# Reshaping a minibinder for a poppy nucleoplasmin-like domain

A tyrosine sits on a short helical stretch of the target, flanked by aspartates, with loops bearing isoleucines, a phenylalanine and basic residues on either side. This site belongs to a nucleoplasmin-like domain-containing protein from Papaver nudicaule, and the design facing it is a helical minibinder of 92 residues. Every structure and binding outcome here is a computational estimate, and none has been measured.

Target sequence: MAFWSIELEPDKPFTHRFDKALGRLHISQATLGKGIIFSDYDDIRRYDKECVVQCIVGDKGPFTLCTMRLDSQKHRVSLDIEFEEEDVDVVFIVNGNRYVHLTGYYLGNNHHTEGNVPRYNFS

Starting binder: SREREALIERAQELARQAAEAIERGDIERARELMRQLFALIDPAISPEMAEKWEKFKEIYRESMDNKDERQDFAEILAQLFTRDKVERLLAQ

Helices 3, 4 and 5 of the binder meet the target, each touching that tyrosine, Tyr41. Every mutant is built from the running best and compared with it, beginning with the starting binder.

## Leu80 to Asn

Leu80, on binder helix 4, rests against the target's Phe38, Asp40 and Tyr41 and makes a backbone hydrogen bond to Tyr41. What happens with a polar side chain of similar size?

The modelled interface deteriorates sharply, and no reliable bound arrangement emerges. An amide probably loses its water at too high a cost between these aromatic rings. Leucine stays.

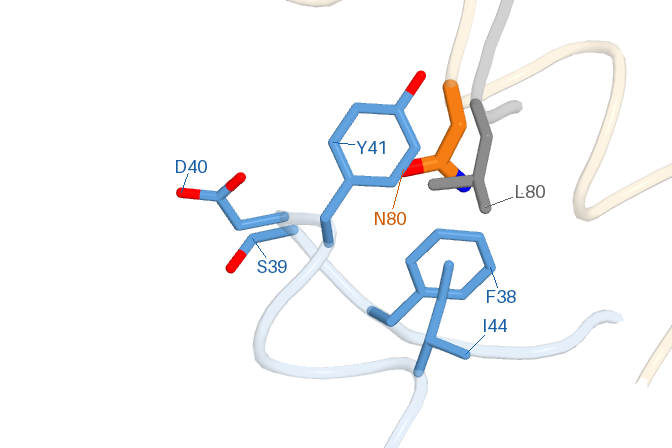
Leu80 (gray) to Asn (orange), with target residues in blue, including Phe38, Asp40 and Tyr41. Only one of the repeated predictions is pictured each time, with dashes for its possible hydrogen bonds; the text goes by what most predictions agree on, which may be fewer bonds.

## Glu75 to Ala

Glu75, on helix 4, lies against target Ile36 and hydrogen-bonds to its backbone. What does trimming it to a methyl group do?

The modelled interface is essentially unchanged. Alanine loses the hydrogen bond and only grazes Ile36, suggesting that the bond adds little. The running best keeps Glu75.

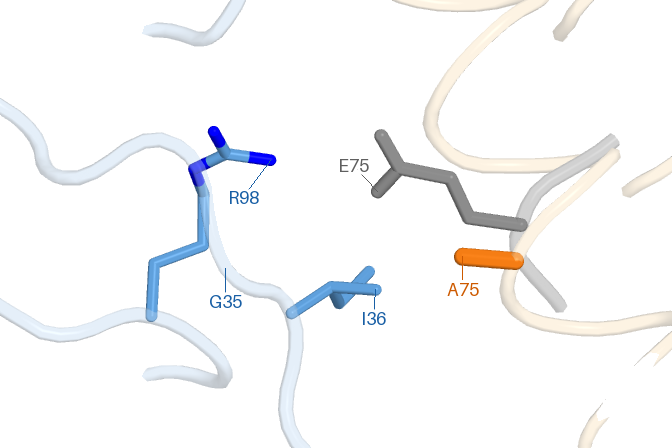
Glu75 to Ala, beside target Gly35, Ile36 and Arg98.

## Phe81 to Tyr and Leu89 to Phe

Phe81 on helix 4 brushes target Tyr41, while Leu89 on helix 5 sits against it. How does the site take an added hydroxyl and another ring?

The modelled interface deteriorates, leaving the binder's placement uncertain. Extra bulk may crowd Tyr41, but neither change is tested alone. Both are dropped.

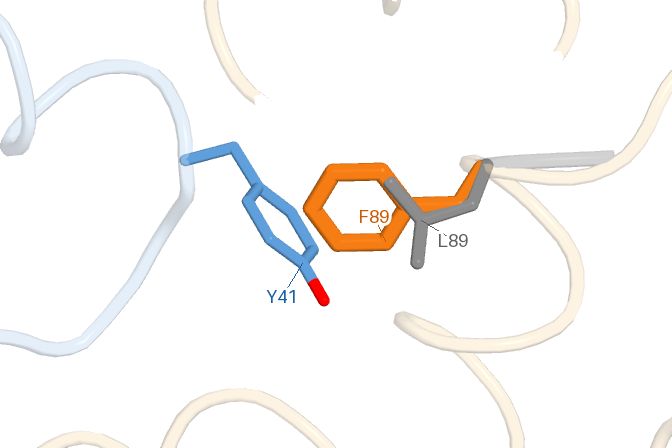
Leu89 to Phe, overlaid on the earlier design's pose near target Tyr41.

## Asp72 to Glu and Leu89 to Phe

Asp72, on helix 4, touches the target's Ile36, hydrogen-bonds to its Tyr47 and forms a salt bridge with its Arg98. What if this acid lengthens while Leu89, against target Tyr41, becomes aromatic?

This pair makes the modelled interface deteriorate, with no dependable complex to inspect. Phe89 is a suspect because the previous mutant shares it, though the longer acid could also contribute. Neither is kept.

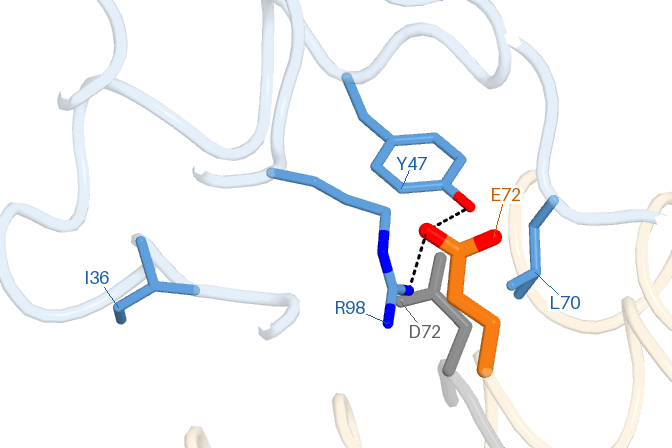
Asp72 to Glu, among target Ile36, Tyr47, Leu70 and Arg98.

## Lys55 to Arg and Phe56 to Ile

On helix 3, Lys55 leans on target Ile44 and Phe56 just reaches it. What comes of a different base and a branched aliphatic neighbor?

The modelled interface holds about level. Arg55 keeps the Ile44 contact and hydrogen-bonds to the backbone of target Tyr47, while Ile56 meets target Tyr41 and Ile44. Helix 4 loses some contacts, which may offset these gains. The running best stands.

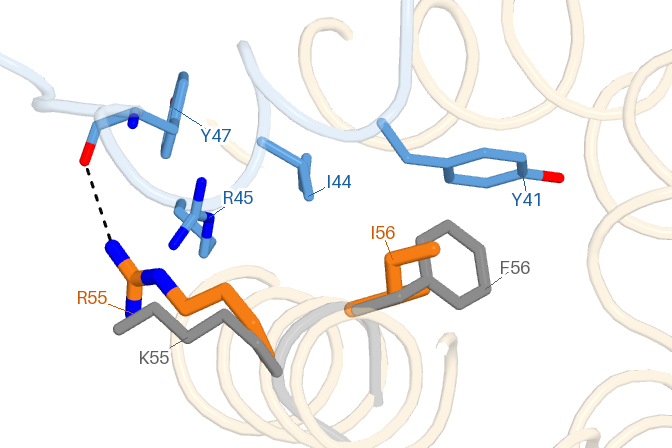
Lys55 to Arg and Phe56 to Ile, with target Tyr41, Ile44, Arg45 and Tyr47.

## Glu62 to Asn

Glu62, on helix 3, makes a backbone hydrogen bond to target Lys49. Does a shorter, neutral side chain make a difference?

The modelled interface comes out much the same. Asn62 makes the same bond, as is reasonable for a main-chain interaction. Glutamate remains.

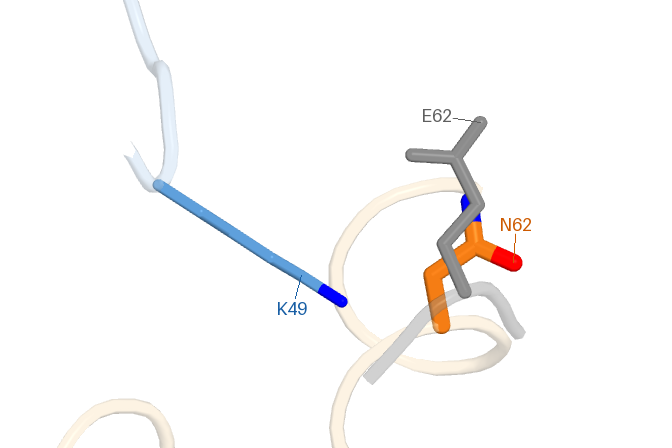
Glu62 to Asn, next to target Lys49.

## Ile59 to Phe and Arg88 to Phe

Ile59 on helix 3 contacts target Ile44 and Tyr47, and Arg88 on helix 5 pairs with the charge of target Asp40. How do phenylalanines fare here?

The modelled interface deteriorates, and the binder finds no convincing position. The cause could be the missing salt bridge, crowding at position 59, or both. The mutant is set aside.

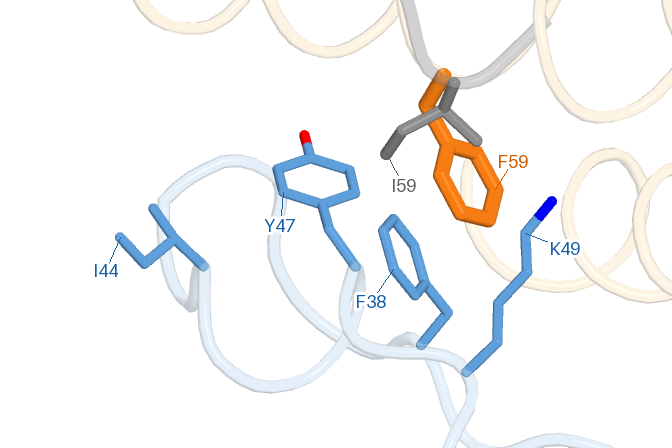
Ile59 to Phe, near target Phe38, Ile44, Tyr47 and Lys49.

## Lys85 to Ile and Leu89 to Trp

On helix 5, Lys85 hydrogen-bonds to the backbone of target Ser39, and Leu89 adjoins target Tyr41. What follows when this face becomes more hydrophobic?

The modelled interface deteriorates, with no trustworthy placement. Isoleucine's side chain cannot donate a hydrogen bond and tryptophan may be too large, but their effects cannot be separated. Both original residues stay.

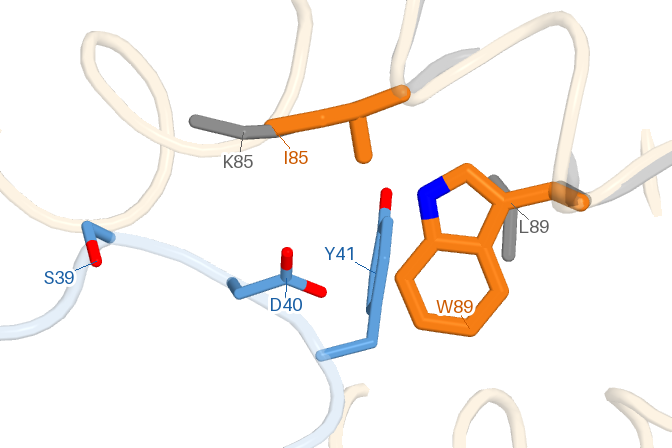
Lys85 to Ile and Leu89 to Trp, overlaid on the earlier design's pose beside target Ser39, Asp40 and Tyr41.

## Ala19 to Val and Ile76 to Thr

Ala19, on helix 1, has no consistent target contact, whereas Ile76 on helix 4 nestles among target Ile36, Phe38 and Tyr47. What results from enlarging the former and making the latter smaller and polar?

The modelled interface improves greatly. Thr76 still touches Phe38 and now hydrogen-bonds to its backbone, while Val19 stays out of steady contact. Elsewhere, binder Ile59 reaches target Phe38, binder Asp65 forms a salt bridge with target Lys49, and binder Asp72 bonds to the backbone of target Gly35. The binder's Glu75 and Gln79 give up their bonds to the backbone of target Ile36.

Threonine plausibly satisfies an exposed backbone group and lets the target loop settle differently. This mutant, with both changes, becomes the running best.

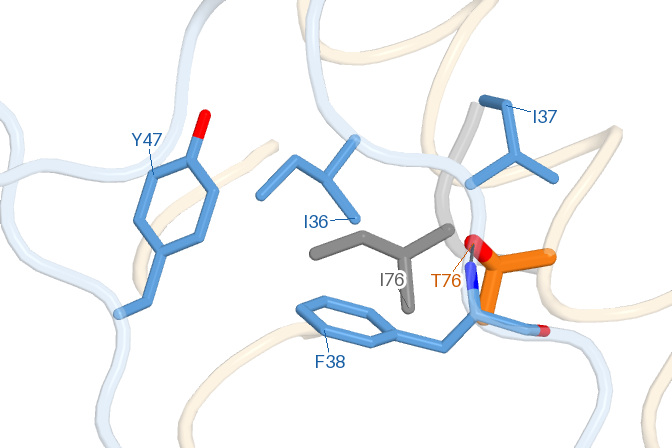
Ile76 to Thr, with target Ile36, Ile37, Phe38 and Tyr47.

## Asp68 to Glu

Asp68, on helix 4, now only skims target Leu70 and Arg98. What does an extra methylene do?

The modelled interface improves. Glu68 touches the same residues just as lightly, so the contacts do not explain the gain. It joins Val19 and Thr76 in the running best.

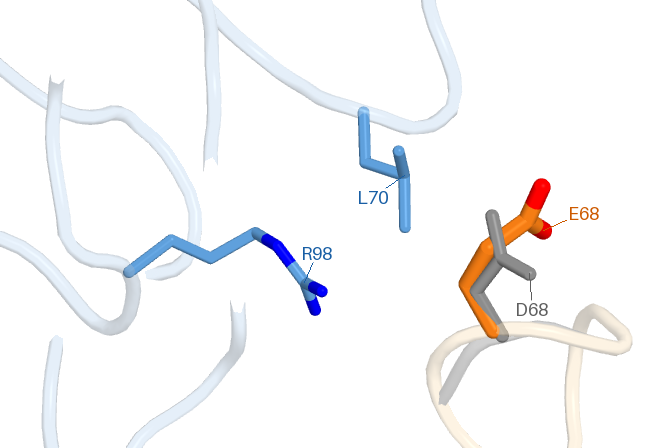
Asp68 to Glu, near target Leu70 and Arg98.

## Glu68 to Trp and Asp72 to Gln

Glu68 lies at the fringe of target Leu70 and Arg98. Asp72 now bonds to the target's Gly35 backbone, touches its Ile37 and pairs with its Arg98. What if both acids give way to neutral residues?

The modelled interface deteriorates markedly. Trp68 spreads over target Gly33, Lys34, Leu70 and Arg98, and Gln72 retains the Gly35 and Ile37 contacts but lacks the salt bridge. Binder Glu62 also loses its bonds to target Arg46 and Lys49. Added surface apparently cannot replace the lost charge pairing, and both acids stay.

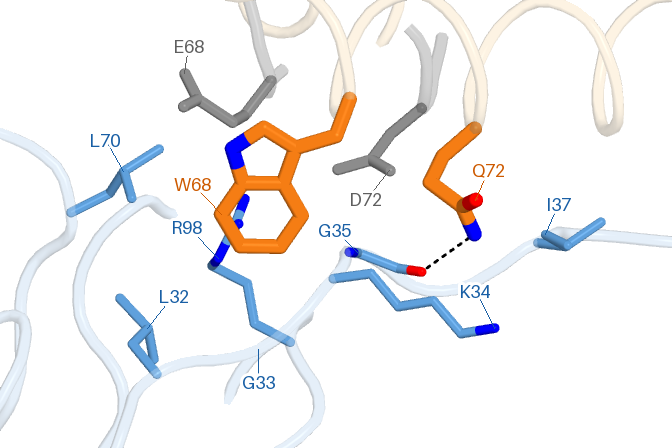
Glu68 to Trp and Asp72 to Gln, with target residues including Lys34, Gly35, Ile37, Leu70 and Arg98.

## Leu80 to Thr

Leu80 is now surrounded by target Phe38, Ser39, Asp40, Tyr41 and Ile44, and keeps its backbone bond to Tyr41. How does threonine suit this turn of helix 4?

A steep deterioration of the modelled interface follows, with no credible bound position. As with asparagine, the likely problem is polarity in a spot suited to leucine's hydrocarbon, here compounded by shorter reach. Leu80 is retained.

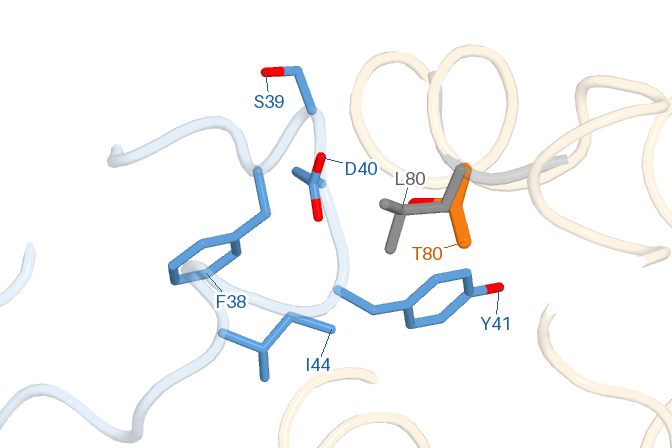
Leu80 to Thr, overlaid on the earlier design's pose near target Phe38, Tyr41 and Ile44.

## Glu69 to Gly and Asp72 to Glu

On helix 4, Glu69 forms a salt bridge with target Lys49 and touches target Leu70, while Asp72 engages target Gly35, Ile37 and Arg98. What happens when one acid is removed and the other extended?

The modelled interface deteriorates severely. Glu72 preserves aspartate's contacts, but Gly69 has no lasting ones. Target Lys49 also loses its salt bridge to binder Asp65 and pairs instead with binder Glu62, which abandons its bridge to target Arg46. Glycine may disrupt this network and loosen the helix, although Glu72 is not cleared. Neither change carries forward.

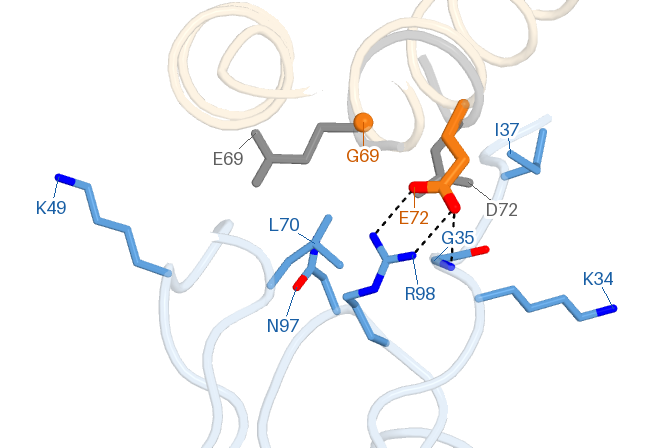
Glu69 to Gly and Asp72 to Glu, with target residues including Gly35, Ile37, Lys49, Leu70 and Arg98.

## Leu80 to Met and Phe81 to Trp

Leu80 contacts the target from Phe38 through Tyr41 and at Ile44, and Phe81 lightly meets Tyr41. How do other hydrophobic side chains compare?

With these two, the modelled interface deteriorates. Met80 keeps most of leucine's neighbors but loses Ile44 and the backbone bond to Tyr41, and Trp81 remains peripheral. Leucine's branched shape may matter, though tryptophan could share the blame. The running best is unaltered.

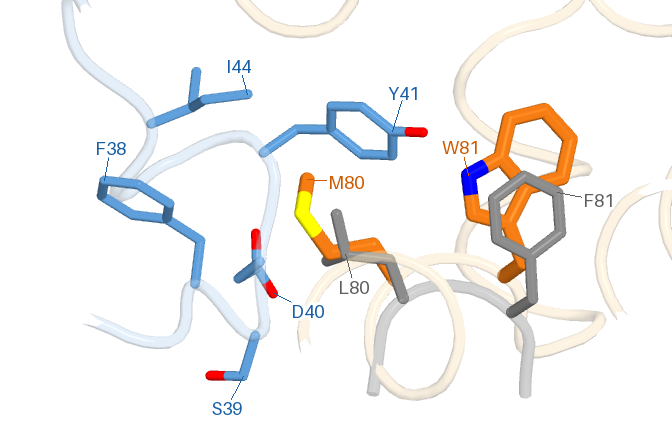
Leu80 to Met and Phe81 to Trp, beside target Phe38, Tyr41 and Ile44.

## Glu62 to Tyr and Lys85 to Pro

Glu62 now lies along target Arg46, forming a salt bridge, and has its backbone bond to target Lys49. Lys85 bonds to the target's Ser39 backbone and touches its Tyr41. What do tyrosine and proline bring?

The modelled interface deteriorates heavily, and the binder cannot be placed with confidence. Tyrosine lacks the negative charge and proline may distort helix 5, so either could be responsible. Both are discarded.

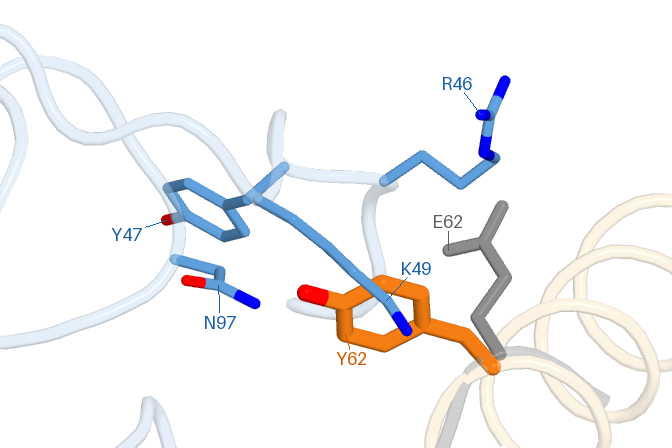
Glu62 to Tyr, overlaid on the earlier design's pose near target Arg46, Tyr47, Lys49 and Asn97.

## Thr76 to Ile

Thr76 touches target Phe38 and hydrogen-bonds to its backbone. What does restoring isoleucine do with Val19 and Glu68 in place?

The modelled interface deteriorates by a wide margin. Ile76 regains target Ile36 and Tyr47 but forfeits the hydrogen bond, and the salt bridges from binder Glu62 and Asp65 disappear. Because this change comes alone, it points to Thr76 as the main source of the earlier large gain. Threonine stays.

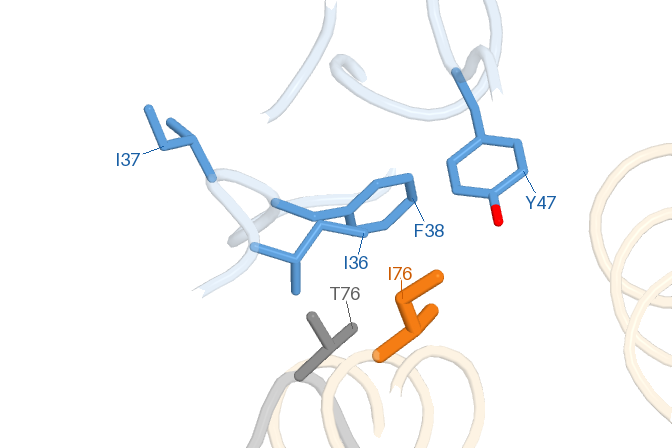
Thr76 to Ile, among target Ile36, Ile37, Phe38 and Tyr47.

## The design with Ala19 to Val, Asp68 to Glu and Ile76 to Thr

The overall best carries these three changes, although Val19 has no demonstrated role of its own. Its modelled interface is confidently predicted and greatly improved over the start.

Final binder: SREREALIERAQELARQAVEAIERGDIERARELMRQLFALIDPAISPEMAEKWEKFKEIYRESMDNKEERQDFAETLAQLFTRDKVERLLAQ

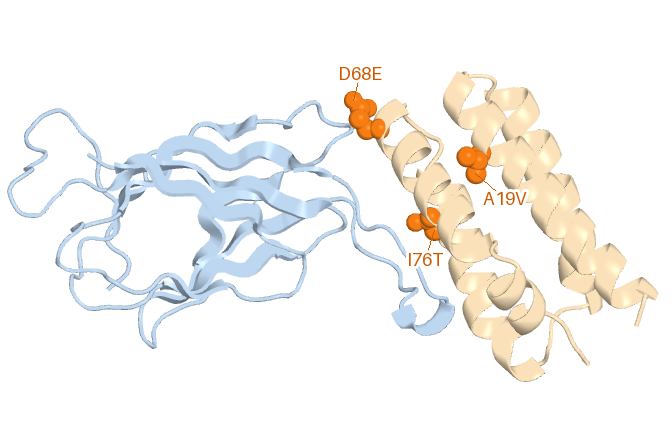
The whole final complex, with the target pale blue, the binder pale orange and the side chains that differ from the start as orange spheres.

## What this target wants from a binder

The predictions favor a helix 4 that combines hydrophobic fit with hydrogen bonds to the target's backbone. Leucine suits binder position 80, amid target Phe38, Tyr41 and Ile44. One turn away, position 76 does much better with threonine, which bonds to the Phe38 backbone, than with the bulkier isoleucine.

Around this center, the predictions favor complementary charges. Binder Glu62, Asp65, Glu69 and Asp72 face the target's Arg46, Lys49 and Arg98, and glutamate is preferred to aspartate at nearby binder position 68. Binder Lys52 and Arg88 meet the target's acidic patch at Asp40 and Asp42, while binder Lys85 and Leu89 flank target Tyr41. Binder positions 55, 56, 62 and 75 tolerate the changes tried in the starting design.

The clearest things to avoid are a small polar residue at 80 and isoleucine at 76. Larger aromatics at 59, 81 or 89, replacements for Asp72 or Lys85, lost salt bridges, and glycine or proline in the contacting helices also look unfavorable, though that evidence comes from paired changes.